# A nanobody against a DUF1659 protein from Lachnotalea

The target, a DUF1659 domain-containing protein from Lachnotalea sp. AF33-28, or possibly one domain of it: MKCAGKRRGWGRKMNKNHLIGTKELTYDNAHKMKLEYFLISEDRERTRSLYGIRIRKTVDARQVETETTPALSASRDFVEQMIYKLMVNTVTPITLYEVVDDLIG

The starting nanobody, a 115-residue VHH: QVQLQESGGGLVQPGGSLRLSCAASGSGFSKYVFGWYRQPPGKQREWVATINGNGDTVYADSVKGRFAISRDNAKNTVYLQMNDLKPEDTAVYYCNAWLGRANSWGQGTQVTVSS

Predicted starting complex, target first:
Amino acid sequence: MKCAGKRRGWGRKMNKNHLIGTKELTYDNAHKMKLEYFLISEDRERTRSLYGIRIRKTVDARQVETETTPALSASRDFVEQMIYKLMVNTVTPITLYEVVDDLIG
Amino acid sequence: QVQLQESGGGLVQPGGSLRLSCAASGSGFSKYVFGWYRQPPGKQREWVATINGNGDTVYADSVKGRFAISRDNAKNTVYLQMNDLKPEDTAVYYCNAWLGRANSWGQGTQVTVSS
């Protein structure tokens, strides 16, 4: 499954947004970048919930970028573990799709 | 594929310290991303900390400032230094290793924080 070139939206009515973690970085001795890593879930009426990832980037208190994957797995634990890998590697919205594709093959 | 064995768990008083070890066998240790997870009694497994091949770390809010994850690539071992332990830290602690699609878990070590 490939994320590149896919539509980036989930159905808003069924979408839940859970903050998993935040990473803050200072660069150039003046600027602060904040990365927020979210678990996105879509509840389904007769099937298992599906999970994906959203990363929101803020520089100096202004939101600059947000990227959201499509649904990646029905396993919440698998997607959360993936998020921890993204966080430790400081994955940003620009590289999210490429990194996720490498993790899921 | 890597195999993981945790050790260092035990009984400790509140405010005490304990160091967990996770010995990894197999190839590619330096490339793996490692994590510590814990399962408190009667609760779901929860994330504690993660470390990448460069030594960068991230922590769950509940342990930040008290716990430190580290790795020794020469000994193929990951550590979790736990300071200022609290009763709510009581859990079975698991080591996890992830490289690409390879995802390995240890069998766990019990940590009990009690008077």

The site was largely helical, spanning target residues D77 to N89 and a C-terminal stretch around L103. At the outset, the nanobody's V33 lay against target K85, and its T50, N52 and V58 gathered around target V88, with N52 also hydrogen bonding to N89. From CDR3, W98 covered target F78, Q81, M82 and K85, while framework residues Y37 and W47 rested on target Y84.

Numbering runs sequentially along each chain rather than by an antibody scheme, and every mutation was in the nanobody. All structures and outcomes here were computed, and none was tested at the bench.

## The surface facing K85 and V88

The first mutant combined V33->I, T50->K, I51->T and N96->I, and was predicted to destabilize the complex severely. No reliable binding mode emerged. A long, charged lysine seems a poor replacement for the threonine against the target's hydrophobic V88, but four simultaneous mutations left the cause open.

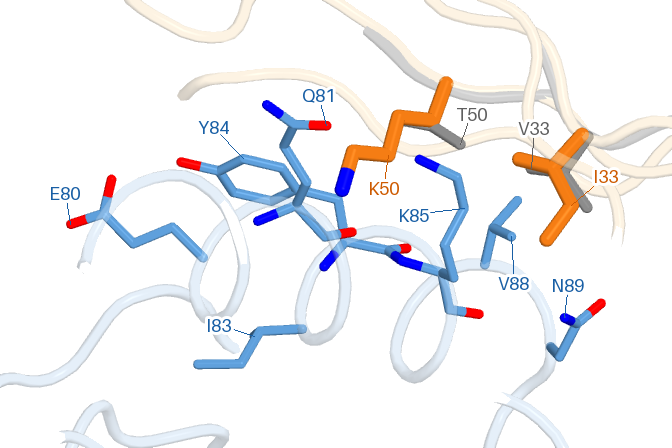
T50->K and V33->I, overlaid on the earlier pose near target Y84, K85 and V88, with old side chains gray, new ones orange and target residues blue. Throughout, dashed lines are the polar contacts of just the one model drawn; only those that persist from model to model count as bonds in the text.

V33->I alone was about level with the starting design by the score. Isoleucine leaned on target K85 as valine had, while the nanobody's W98 lost its contact with target M82. The extra carbon was tolerated, so it was unlikely to explain the previous result on its own. The starting design remained the current lead.

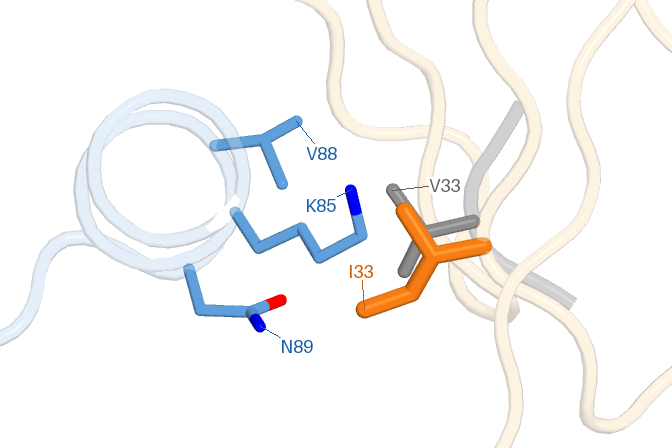
V33->I beside target K85, V88 and N89.

## CDR3 and the target's C-terminal end

G100->F left predicted binding essentially unchanged. The glycine had grazed target L103, and phenylalanine only skimmed D102 and L103. The ring apparently found no pocket to fill, and it was not kept.

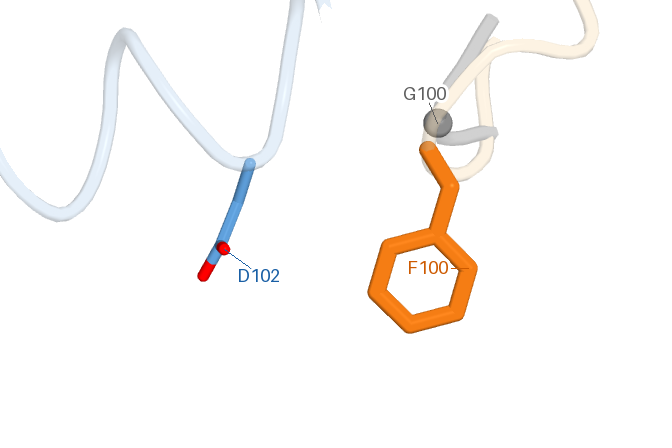
G100->F near target D102.

A mutant carrying S30->G, T57->S, R101->G and N103->S was predicted to stabilize the complex and became the current lead, with all four mutations retained. Arginine 101 had loosely brushed target L103, I104 and G105, whereas glycine made a backbone-to-backbone hydrogen bond with L103. The nanobody's S103 hydrogen bonded to target Q81, which the asparagine had scarcely reached, although Y37 lost its packing on Q81.

Position 30 still had no steady contact, and position 57 stayed at the fringe of target V88. The two new hydrogen bonds were plausible sources of the gain, but this mutant could not apportion the credit.

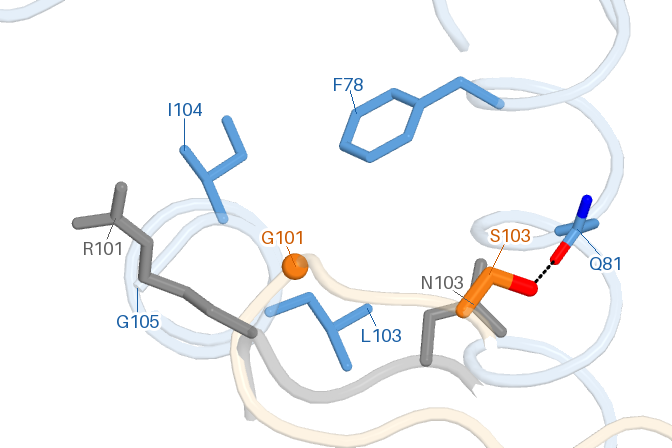
R101->G and N103->S with target F78, Q81, L103, I104 and G105.

The reversion G101->R was predicted to diminish binding sharply relative to the current lead. Arginine settled against target G105, the backbone bond to L103 disappeared, and the nanobody's W98 came off target F78. This isolated the value of glycine in that background. Having no side chain probably let the loop approach closely enough to pair its backbone with the target's.

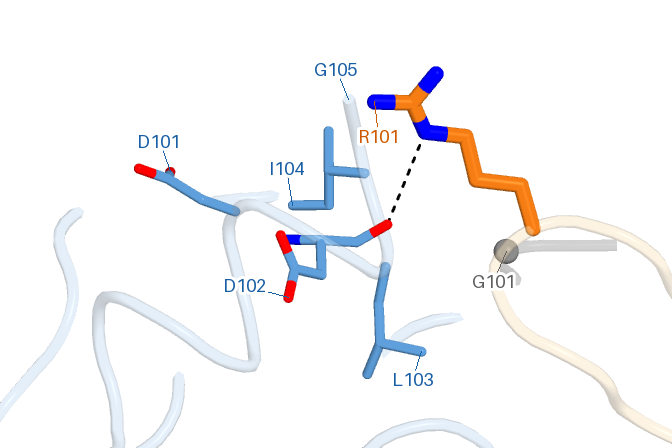
G101->R near target D102, L103, I104 and G105, with the old binder overlaid on the new pose.

## CDR2 around V88 and N89

Together, I51->F, D56->N, V58->T and N96->S were far inferior by the score, and the nanobody could not be placed with confidence. Of the four original residues, only V58 had packed substantially, against target K23, M87 and V88. Threonine would put a hydroxyl into that mostly nonpolar contact, a possible cost that could not be separated from the other three.

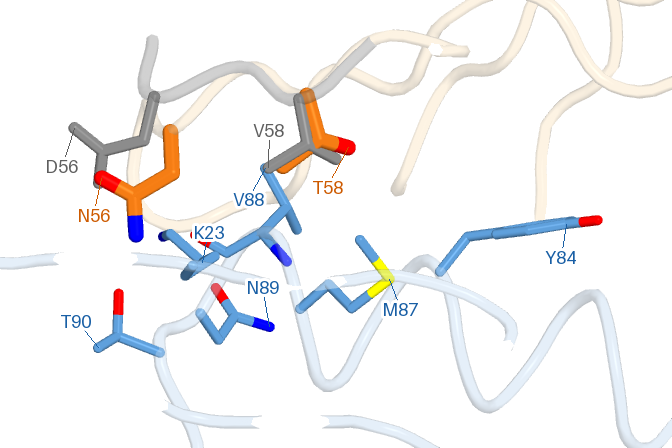
V58->T and D56->N, overlaid on the earlier pose near target K23, M87 and V88.

N52->G was predicted to destabilize the complex greatly, leaving no dependable pose. The asparagine had both rested on target V88 and hydrogen bonded to N89. Glycine has no side chain for either job, and it may also have loosened the loop.

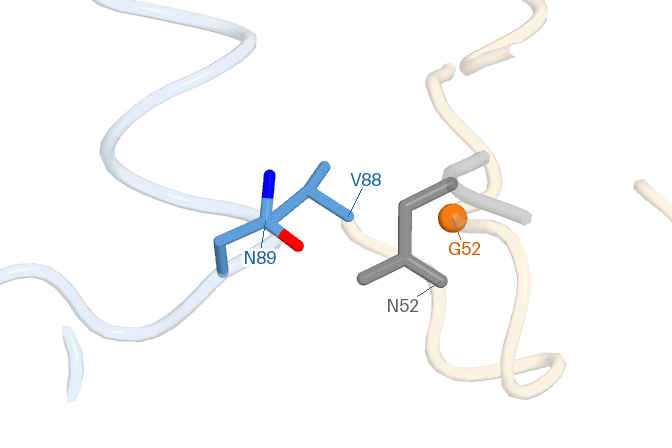
N52->G opposite target V88 and N89.

With N52->E, predicted binding again fell steeply and the pose was unresolved. Glutamate is polar, but it is longer than asparagine, charged, and unable to donate a hydrogen bond from its side chain. Polarity alone seemed insufficient beside target V88 and N89.

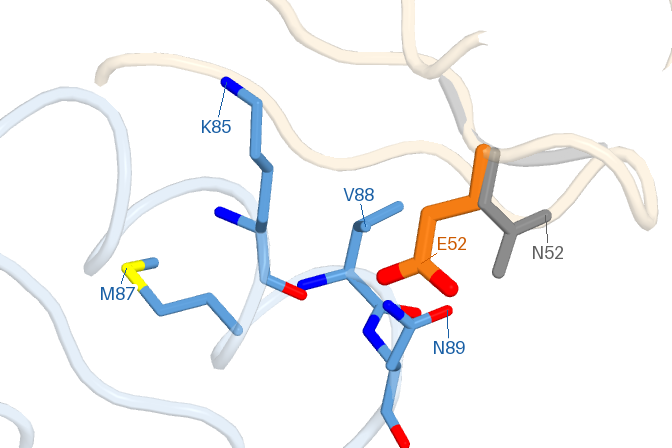
N52->E, overlaid on the earlier pose near target V88 and N89.

T50->N was much inferior to the current lead by the score, with no convincing arrangement of the two chains. Threonine had packed against target V88. Its compact, branched side chain and methyl group probably suited that surface better than an amide, which would also fit the earlier mutant containing lysine here.

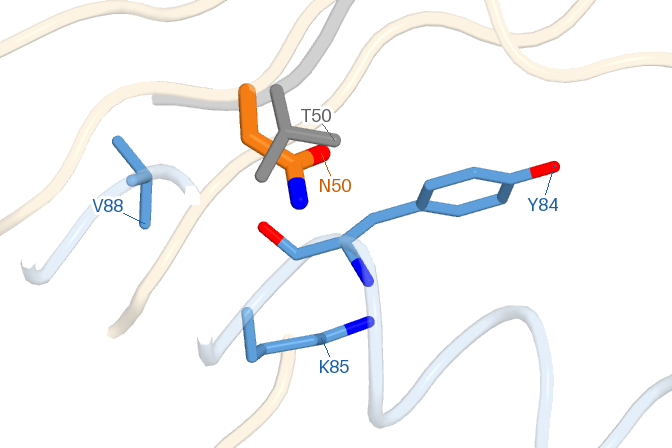
T50->N with target Y84, K85 and V88.

## CDR2 and CDR3 across the site

The combination of I51->F, D56->W, W98->I and G101->N was predicted to diminish binding drastically, and it yielded no trustworthy pose. In the current lead, W98 spread across target F78, Q81 and K85, an area isoleucine could hardly cover. The mutant also replaced the glycine bonded to target L103 and added two bulky rings to CDR2, so there were several suspects.

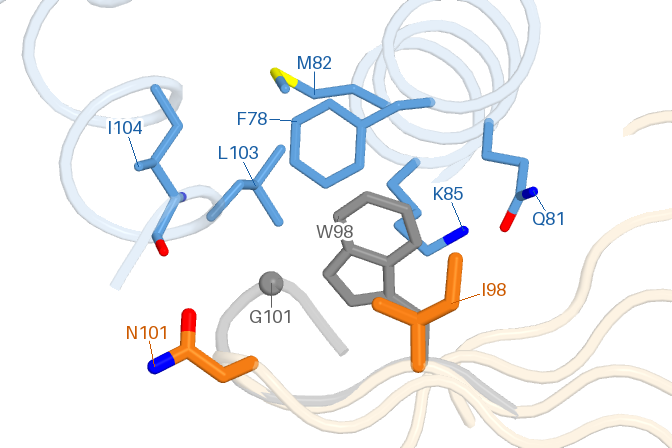
W98->I and G101->N, overlaid on the earlier pose near target F78, Q81, K85 and L103.

V33->L, T50->I, N52->R and G101->I, made together, were predicted to destabilize the complex heavily. The binding mode became uncertain. All four residues had engaged the target, at K85, V88, N89 or L103, and each replacement was larger. Crowding was a reasonable guess, though the mutant did not show whether leucine at 33 or isoleucine at 50 would be tolerated alone.

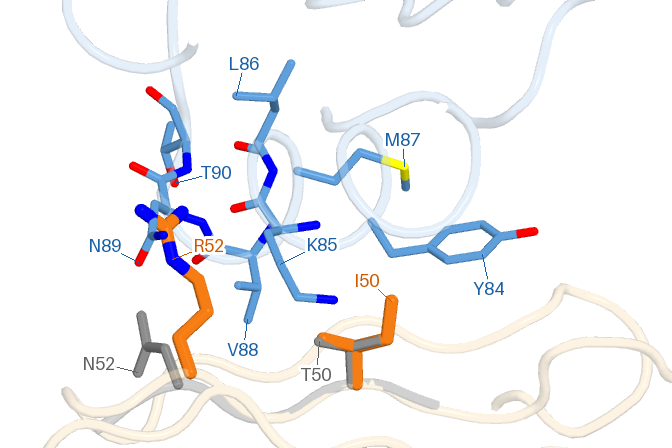
N52->R and T50->I, overlaid on the earlier pose near target Y84, V88 and N89.

By the score, G100->V was far inferior, and no firm pose was found. Glycine had only lightly touched target L103, I104 and G105, so lost contacts explained little. Size alone was also unconvincing, since phenylalanine had been neutral in the starting design. Valine's branching close to the backbone may have restricted the loop, or the loop may have become less forgiving once G101 paired with the target.

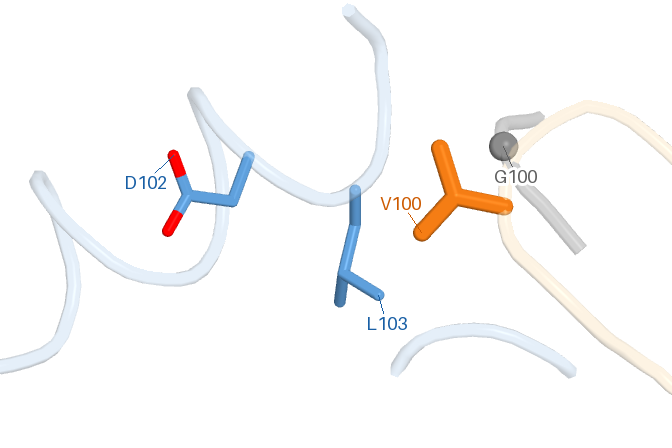
G100->V near target D102 and L103.

## Rim positions and neighboring loop contacts

D56->H was predicted to cause a large loss of binding and gave no well-defined complex. The aspartate had made only glancing contact with target V88, which did not account for an effect this big. It may have helped to shape CDR2, or its negative charge may have mattered.

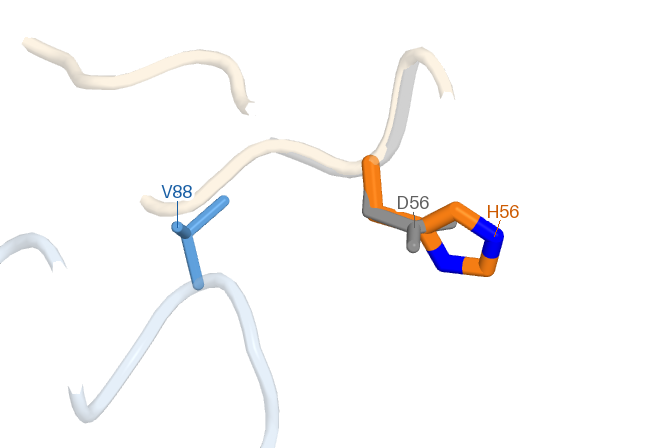
D56->H, overlaid on the earlier pose near target V88.

V33->I, now made in the background containing G101 and S103, was predicted to boost binding and was carried forward as the current lead. Both valine and isoleucine packed on target K85, so the contacts offered no clear explanation. The extra carbon may have fitted more snugly along the lysine's aliphatic stem. A mutation that had been neutral in one background was useful in another.

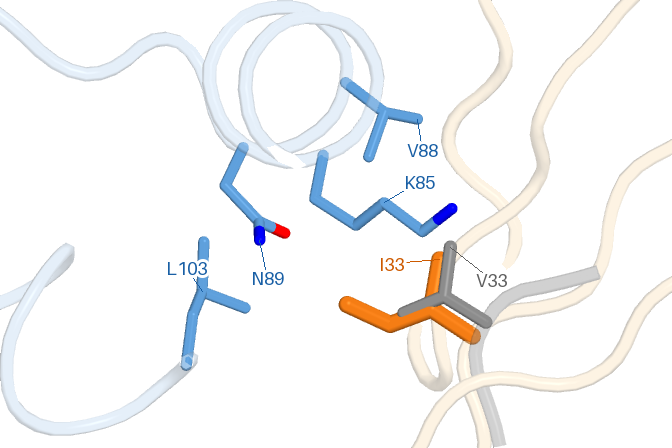
V33->I with target K85, V88, N89 and L103.

Combining N52->T, D56->E, S57->F and G101->S was predicted to destabilize the complex profoundly, and no credible pose remained. The mutations replaced the residues that hydrogen bonded to target N89 and L103, along with two at the edge of V88. Some looked conservative, but positions 52, 56 and 101 had each already proved sensitive alone, and no single mutation could be blamed.

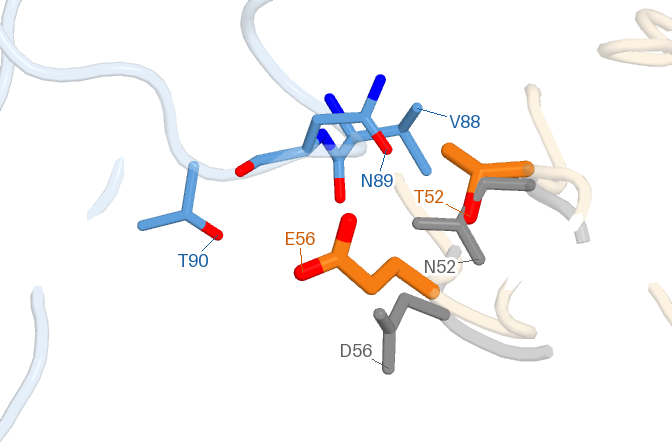
D56->E and N52->T, overlaid on the earlier pose near target V88, N89 and T90.

A102->V was superior by the score, and this mutant became the current lead. Neither alanine nor valine made a lasting contact with the target, so any benefit was presumably indirect. Valine may have steadied CDR3 between the nanobody's G101 and S103, both of which hydrogen bonded across the interface.

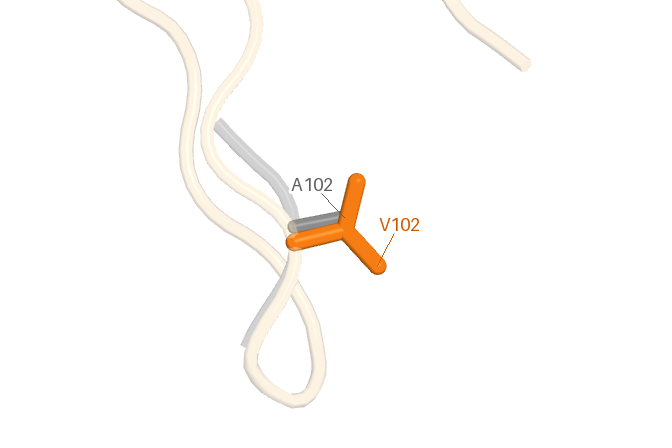
A102->V, with no target residue close enough to be drawn.

N52->V was predicted to diminish binding markedly, with the nanobody's position left in doubt. Valine could in principle pack against target V88, but its side chain cannot hydrogen bond to N89. Taken with glycine and glutamate, and the combinations containing arginine or threonine, this suggested a need for asparagine's particular reach and neutral amide.

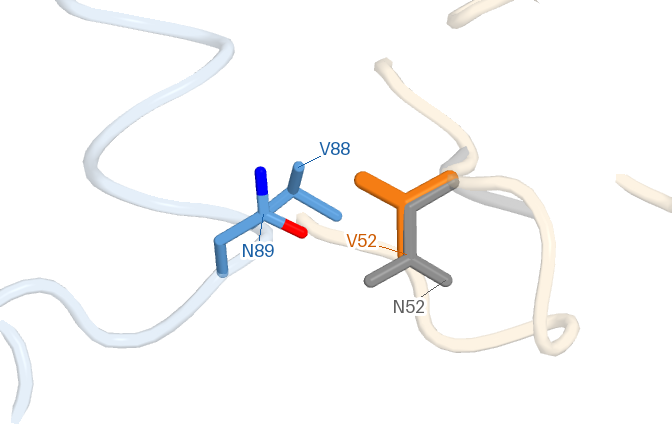
N52->V, overlaid on the earlier pose near target V88 and N89.

A mutant with I33->R, N96->D, G101->R and S103->D was greatly inferior by the score and had no reliable docked arrangement. Arginine at 33 would bring a positive charge against target K85, and arginine at 101 had already been costly alone. The two aspartates would add negative charge near target Q81, one replacing the serine bonded to it. Their separate effects remained unknown.

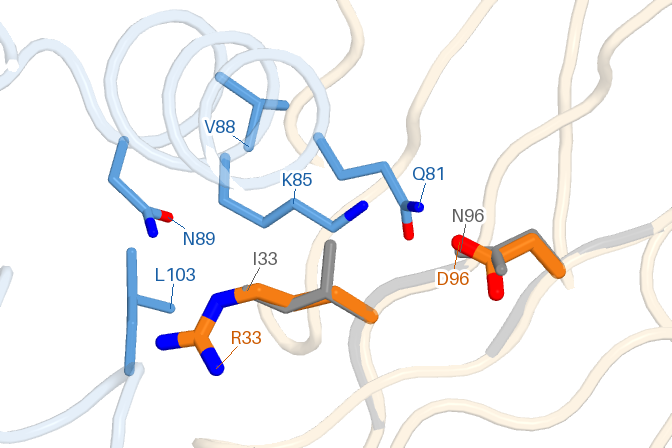
I33->R and N96->D, overlaid on the earlier pose near target Q81 and K85.

## The whole interface

The best design overall carried S30->G, V33->I, T57->S, R101->G, A102->V and N103->S. It was far superior to the start by the score, and its interface was predicted with confidence.

Its sequence: QVQLQESGGGLVQPGGSLRLSCAASGSGFGKYIFGWYRQPPGKQREWVATINGNGDSVYADSVKGRFAISRDNAKNTVYLQMNDLKPEDTAVYYCNAWLGGVSSWGQGTQVTVSS

In this model, the nanobody's W98 packed against target F78, Q81, M82, K85 and L103, and also hydrogen bonded to the L103 backbone. Nanobody T50 reached target Y84 as well as V88, and framework R45 formed a salt bridge with target D77. These residues had not been mutated in this design, so their added contacts probably reflected small shifts in the fit.

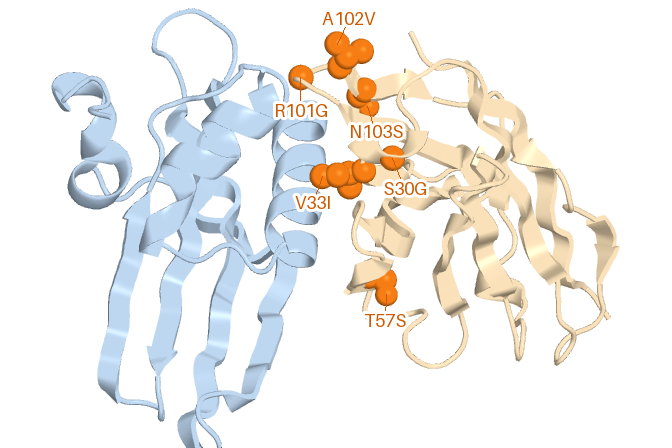
The whole final complex, with the target pale blue, the binder pale orange and side chains that differ from the start as orange spheres.

## What this target wants from a binder

The predictions favored compact side chains around target V88: threonine at binder position 50, valine at 58 and, most clearly, asparagine at 52 to reach target N89. Target K85 was best served by a branched hydrophobic residue at 33, with isoleucine preferred once the other mutations were in place. Tryptophan at 98 provided the broadest contact, and framework Y37 and W47 covered target Y84, though none of these three was tested alone.

In CDR3, the predictions favored glycine at 101 for backbone pairing with target L103, valine at 102 despite its lack of direct contact, and, less certainly, serine at 103 to bond with target Q81. They argued against arginine at 101, asparagine at 50 and every replacement tried at 52. They also disfavored valine at 100 and histidine at 56, two positions where slight contact with the target did not mean freedom to mutate.